# A minibinder for MntR: recognition one side chain at a time

MntR is a bacterial transcriptional regulator that responds to manganese. The site considered here is almost entirely helical, with many acidic side chains, several basic ones and a small nonpolar patch.

Target sequence: MTGIDLSENLEDYLETILELEKTQKVARVKDIAEMRGVLRGSVTGALKSLAEKGLINYEPYSFITLTRKGTAVAGEINRRHRVIKNFLTHVLQLDPQIAEDNACRMEHAMDRAAVDRMVAFIDYMETCPRTDASWIQGFARHRQGKDDSRPDCKECMTRSAEKHAQKKK

The starting design, a 71-residue minibinder: MSLEEQLEAARREGAKHRIYRFLARKAMRYFEERGDRENVARLKRLLKNSDAAELYSALRELGRKHGIRLQ

The predicted pose of the binder on its target:
Amino acid sequence: MTGIDLSENLEDYLETILELEKTQKVARVKDIAEMRGVLRGSVTGALKSLAEKGLINYEPYSFITLTRKGTAVAGEINRRHRVIKNFLTHVLQLDPQIAEDNACRMEHAMDRAAVDRMVAFIDYMETCPRTDASWIQGFARHRQGKDDSRPDCKECMTRSAEKHAQKKK
Amino acid sequence: MSLEEQLEAARREGAKHRIYRFLARKAMRYFEERGDRENVARLKRLLKNSDAAELYSALRELGRKHGIRLQ
Repeated sequence: MTGIDLSENLEDYLETILELEKTQKVARVKDIAEMRGVLRGSVTGALKSLAEKGLINYEPYSFITLTRKGTAVAGEINRRHRVIKNFLTHVLQLDPQIAEDNACRMEHAMDRAAVDRMVAFIDYMETCPRTDASWIQGFARHRQGKDDSRPDCKECMTRSAEKHAQKKK
Repeated sequence: MSLEEQLEAARREGAKHRIYRFLARKAMRYFEERGDRENVARLKRLLKNSDAAELYSALRELGRKHGIRLQ
């Protein structure tokens, strides 16, 4: 939980600064503007707001650095993105580009508790015989309208147990 | 830093599509400065039509082939 009330736009700026620090060693106003697709003048207001909140070190005509607090906030937003994107691609089976676009929007709306539960759910699905790859394939067929005879719970459990026994061999 | 190093850092951090687009634009400027119109044109097409994985792969190939070092 960040404990800081940031707009979606400011969270995006903060994450952009983290990305530039990690890939370019420094975050420059010109690079932030380029990545955001805006003029440098538009960036100044966002940077002043982030500095006021103690998230960045900002001096005019200098490069931008994250404070320790800013790094933690940006890192959590980045973690939310990764977890949400993974859920959208592997569980919901969305195209990678669609998943990326949705994860970018959702990361600002979901708090740490919701994302932590999403991690736990993904782990559950990957390790439980009842929710193994056969469930995922069944979901894919259901989405496509190719299999309209979904088994009842007893049949599904029987098929899962048979496949699990075969894999142990 | 080499382009390959910047790409690996981006992948390690789980970077979004936008950082690969940013790196593609930097690579395009690298080729513009050297008069390599073919690679400039290639990068323009990639920026218009490619997802993150496609951009990553193309940039990695160009970095290896041309020894690209970016400021």

All structures and binding outcomes described here are computed predictions, and none comes from an assay. Each step edits the running best, initially the starting design, and is compared with it. Only improvements are carried forward.

## Step 1: R25K

Put simply, R25K is predicted to leave the binder holding its target about as tightly as before. Arg25, in the binder's second helix, forms a salt bridge with target Glu34, which the shorter lysine hardly reaches. Binder Arg29 also pairs with Glu34 and may cushion the loss.

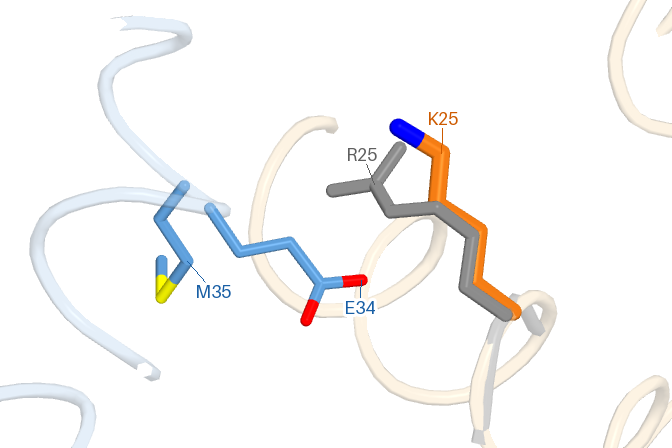
R25K beside target Glu34 and Met35, with the old side chain gray, the new one orange and target residues blue. The close-ups each come from a single predicted structure, whose polar contacts are dashed; some don't hold up in repeat predictions, and the text doesn't count them.

## Step 2: G14I

For this binder, G14I is expected to hinder binding severely. Gly14, in the loop between the binder's first two helices, grazes target Asn78 and Arg82. With isoleucine, no reliable bound arrangement emerges. A branched side chain may lack room, or the turn may need glycine's backbone freedom.

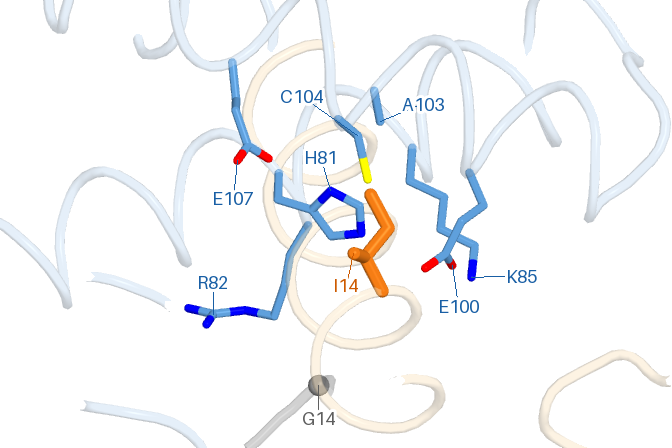
G14I laid onto the earlier design's pose, near target His81, Arg82 and Cys104.

## Step 3: E13R

Carrying E13R, the modelled complex appears about as stable as the running best. Glu13 of the binder's first helix rests against target Lys22, and arginine touches target Glu19 as well. Binder Arg18 gains a salt bridge to target Asp12, while binder Gln6 loses its hydrogen bond to target Gln24. These changes may cancel.

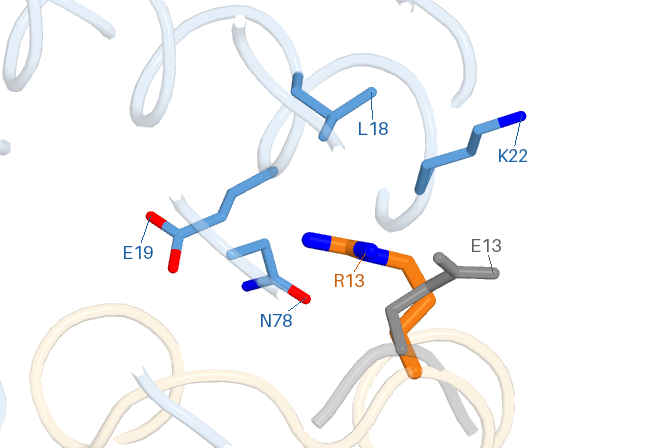
E13R near target Glu19, Lys22 and Asn78.

## Step 4: Q6N

The predicted effect of Q6N is unfavorable for binding. At this position in the binder's first helix, both glutamine and asparagine hydrogen-bond to target Gln24. The shorter amide may do so with poorer geometry, but the contacts alone do not explain the decline.

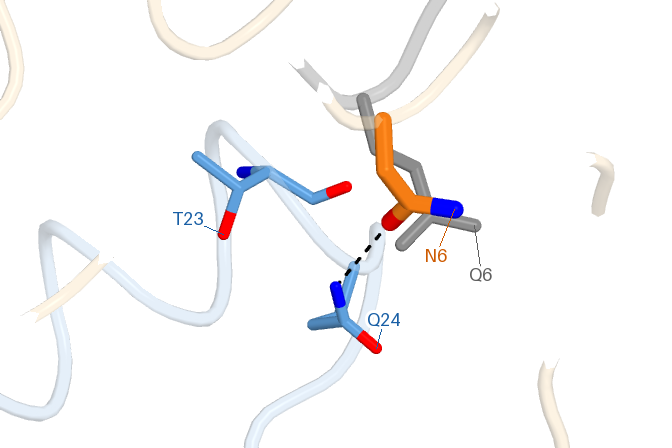
Q6N beside target Thr23 and Gln24.

## Step 5: H17D

H17D, at the start of the binder's second helix, favors predicted binding. Like histidine, aspartate lies against target Glu100 and makes a backbone hydrogen bond with it, but it adds a salt bridge to target Lys85. That pairing plausibly outweighs repulsion from Glu100. Nearby, binder Lys16 gains a salt bridge to target Asp12, and binder Arg18 loses one to target Glu15. H17D joins the running best.

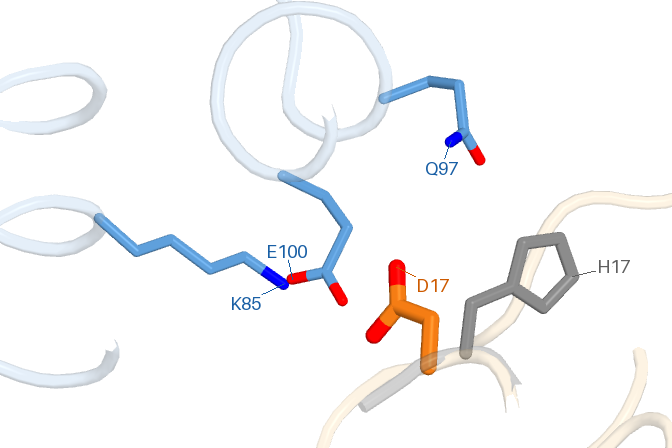
H17D with target Lys85, Gln97 and Glu100.

## Step 6: Q6N

Against the target, Q6N makes for a worse predicted binder in the Asp17 background too. The hydrogen bond to target Gln24 again survives, although binder Lys16 loses its backbone hydrogen bond with target Glu19. Reaching Gln24 with a shorter side chain may shift the binder.

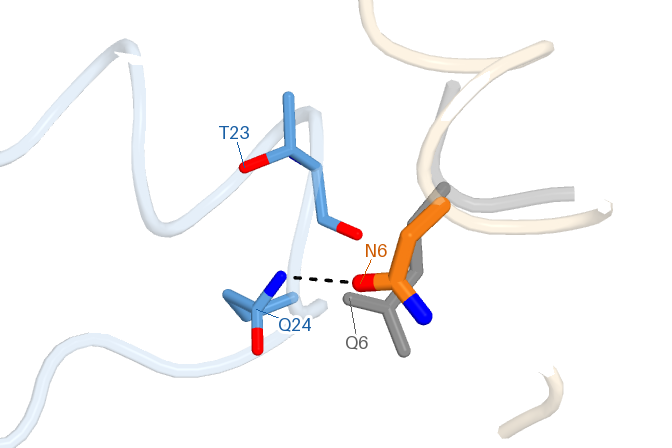
Q6N in the Asp17 design, beside target Thr23 and Gln24.

## Step 7: R25K

With R25K, the Asp17 design is expected to stick about as well as before. The salt bridge to target Glu34 again fades to a glancing contact, while binder Glu13 gains one with target Lys22. The ion pair at binder position 25 seems dispensable.

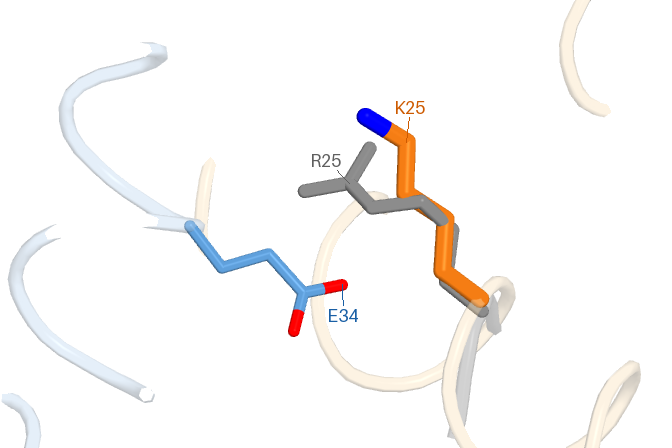
R25K in the Asp17 design, beside target Glu34.

## Step 8: D51S

For this binder, D51S is computed to be essentially neutral for binding. Asp51, in a binder loop, only brushes target Gln97, and serine makes no lasting contact. So peripheral a charge probably contributes little.

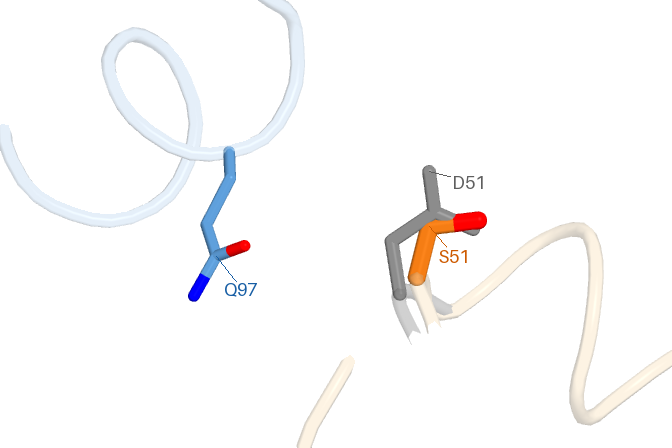
D51S near target Gln97.

## Step 9: K16F

Carrying K16F, the modelled complex appears far less stable than the running best. From the binder's loop, Lys16 forms salt bridges with target Asp12, Glu15 and Glu107 and lies against target His81 and Cys104. The phenylalanine variant cannot be placed with confidence, plausibly because a bulky, uncharged ring leaves the acidic cluster uncompensated.

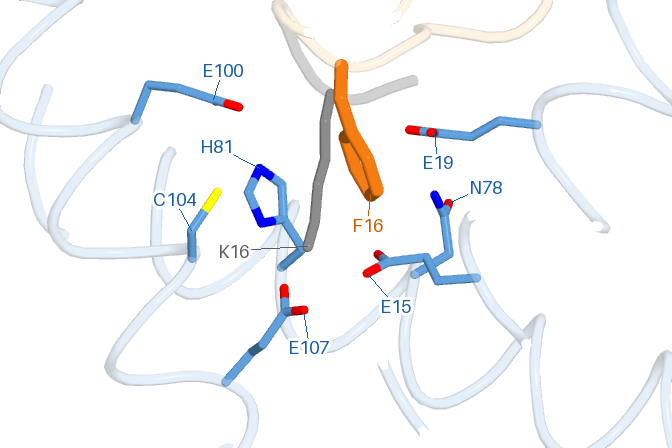
K16F among target Glu15, His81, Cys104 and Glu107.

## Step 10: K16A

The computed effect of K16A is strongly unfavorable for binding. Alanine removes the lysine's charge and most of its hydrocarbon stem, and again no dependable pose results. Since a small residue also fares badly, bulk alone is unlikely to explain the phenylalanine result.

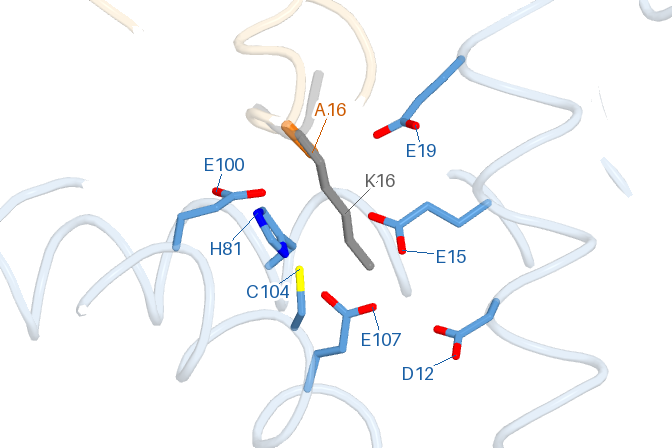
K16A among target Asp12, Glu15, His81 and Glu107.

## Step 11: E13N

Within the binder's first helix, E13N is predicted to favor binding. Asparagine stays against target Lys22 but lacks the backbone hydrogen bond that Glu13 makes with target Asn78 in this background. Elsewhere, binder Met1 meets target Gln24, binder Arg18 pairs with target Asp12, and binder Gln71 gains a backbone hydrogen bond with target Arg28.

Shedding negative charge near an acidic surface might help, yet arginine here brings no gain in the starting design, so size or a subtle repositioning may matter. The running best now carries H17D+E13N.

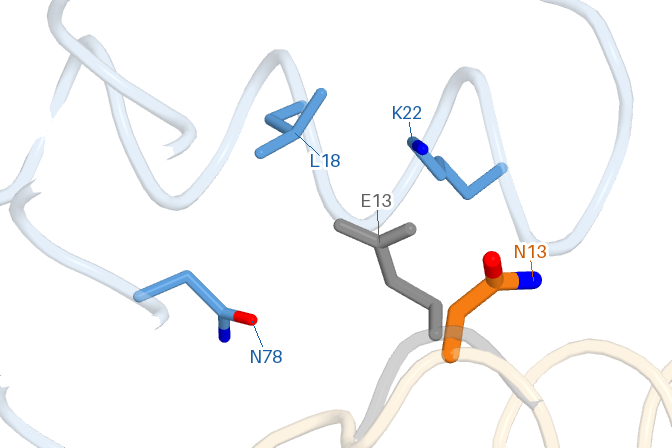
E13N near target Leu18, Lys22 and Asn78.

## Step 12: G14T

Against the target, G14T makes for a much worse predicted binder. Glycine's light touch on target Asn78 and Arg82 gives way to a complex with no trustworthy pose. Polar threonine fares like nonpolar isoleucine, which points to shape or backbone constraints, as both branch close to the backbone.

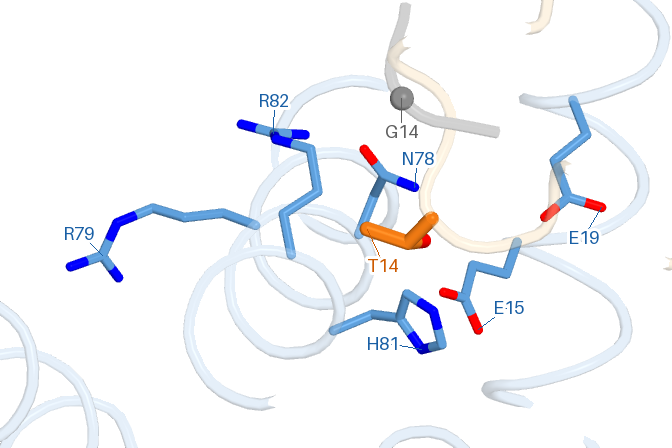
G14T laid onto the earlier design's pose, near target Asn78, His81 and Arg82.

## Step 13: L23Y

Put simply, L23Y is predicted to make the binder stick more tightly. Leu23, in its second helix, leans on target Thr23. Tyrosine preserves that contact and adds a hydrogen bond, a likely match for a threonine offering both methyl and hydroxyl groups.

Binder Ala15 also settles against target Glu19, although the contacts of binder Met1, Arg18 and Ile19 with target Gln24, Asp12 and Thr23, respectively, lapse. The running best becomes H17D+E13N+L23Y.

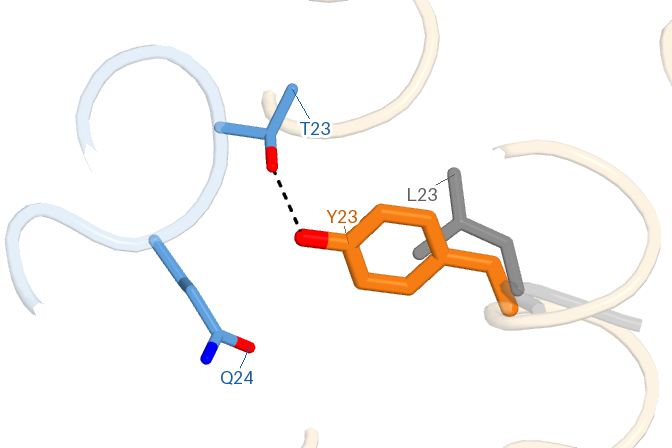
L23Y beside target Thr23 and Gln24.

## Step 14: I19M

For this binder, I19M is expected to hinder binding. Ile19 of the second helix touches target Met35, and methionine spreads further to target Glu19, Leu20 and Thr23, while binder Ala15 parts from Glu19. Wider contact need not be better: a flexible chain may cost more to order, or may nudge the loop away.

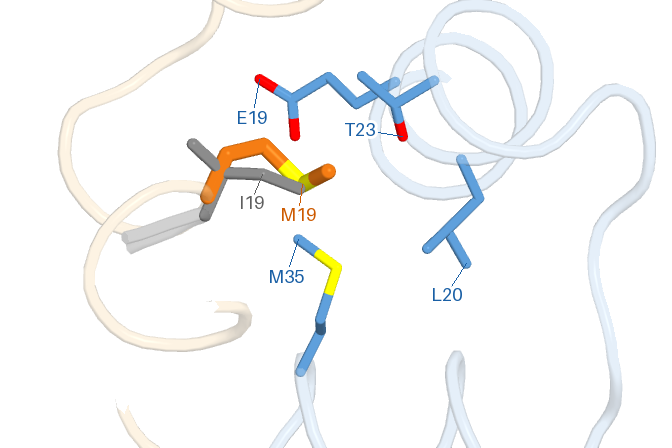
I19M among target Glu19, Leu20, Thr23 and Met35.

## Step 15: A9P

With A9P, the modelled complex appears less stable than the running best. Binder Ala9 sits against target Thr23, whereas proline keeps no steady contact. Lacking an amide hydrogen, proline probably distorts the first helix. Consistent with this, binder Asn13, Gly14 and Ala15 lose contacts with target Lys22, Asn78 and Glu19, respectively, although binder Arg18 and Ile19 gain others.

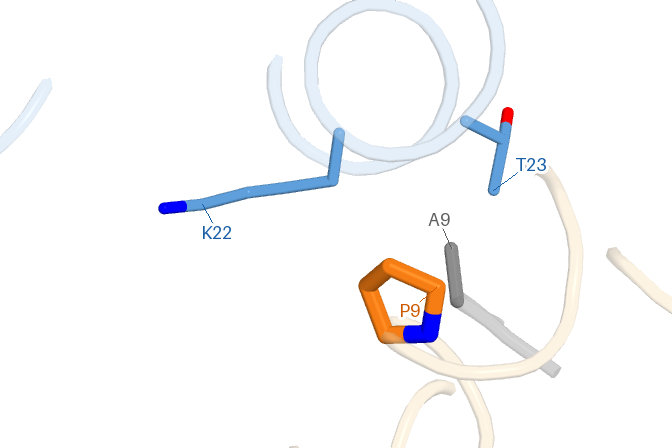
A9P beside target Lys22 and Thr23.

## Step 16: K16Y

The effect of K16Y on predicted binding is strongly unfavorable. Tyrosine occupies the lysine's place against target His81 and Cys104 and hydrogen-bonds to target Glu15 and Glu107, but the lysine's salt bridges are gone. Binder Arg18 also exchanges a hydrogen bond to target Thr16 for a salt bridge to Glu15. Neutral hydrogen bonds seem a poor substitute for the positive charge that every replacement tried here removes.

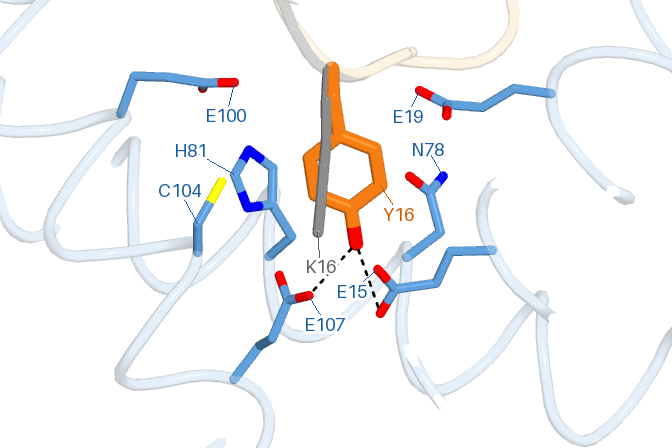
K16Y among target Glu15, His81, Cys104 and Glu107.

## Step 17: F22H

F22H, within the binder's second helix, is computed to disfavor binding. Phe22 covers target Leu20, Asp31, Glu34 and Met35. Histidine loses the Glu34 contact and hydrogen-bonds to target Gln24, as binder Tyr23 now does. Binder Arg18 and Lys26 gain salt bridges with target Asp12 and Asp31, respectively. These additions apparently cannot make up for a smaller, more polar ring on the nonpolar patch.

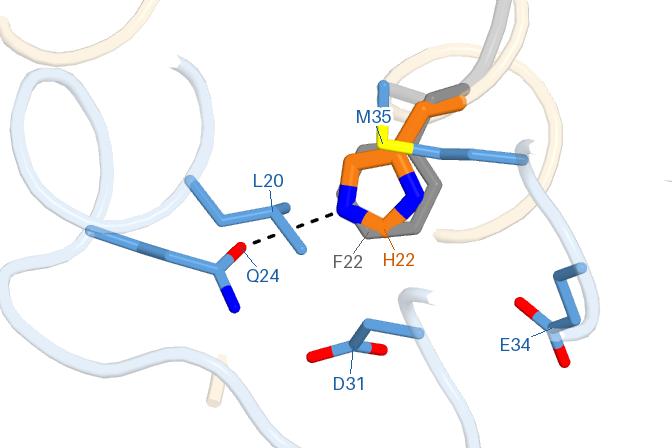
F22H among target Leu20, Gln24, Asp31, Glu34 and Met35.

## The overall best: H17D+E13N+L23Y

The best design of the series carries H17D+E13N+L23Y. It is predicted to bind far better than the starting design, and its interface is modelled with confidence.

Final sequence: MSLEEQLEAARRNGAKDRIYRFYARKAMRYFEERGDRENVARLKRLLKNSDAAELYSALRELGRKHGIRLQ

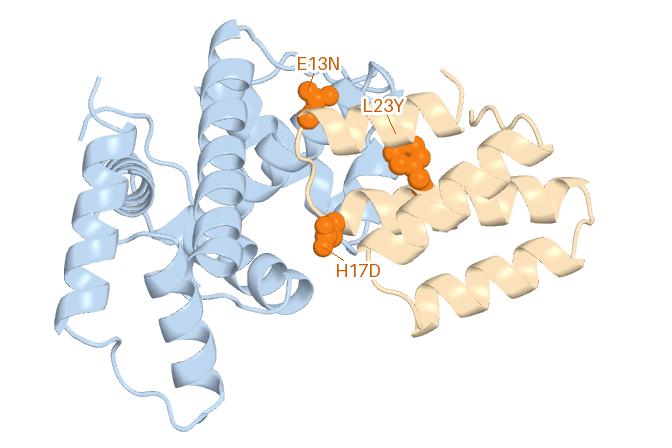
The whole final complex, with MntR pale blue, the binder pale orange and the side chains that differ from the start as orange spheres.

## What MntR wants from a binder

Above all, the predictions favor a binder loop with glycine at position 14 and a positively charged lysine at 16, facing target Asp12, Glu15 and Glu107. In the binder's second helix they favor Asp17 opposite target Lys85, nonpolar Ile19 and Phe22 against target Met35, and Tyr23 hydrogen-bonded to target Thr23. In its first helix they prefer the longer amide of Gln6, helix-friendly Ala9 and neutral Asn13. Binder positions 25 and 51 tolerate the edits tried.

The largest predicted penalties come from branched residues at binder position 14 and uncharged ones at 16. Asparagine at 6, proline at 9, methionine at 19 and histidine at 22 are also best avoided, even where they bring new contacts.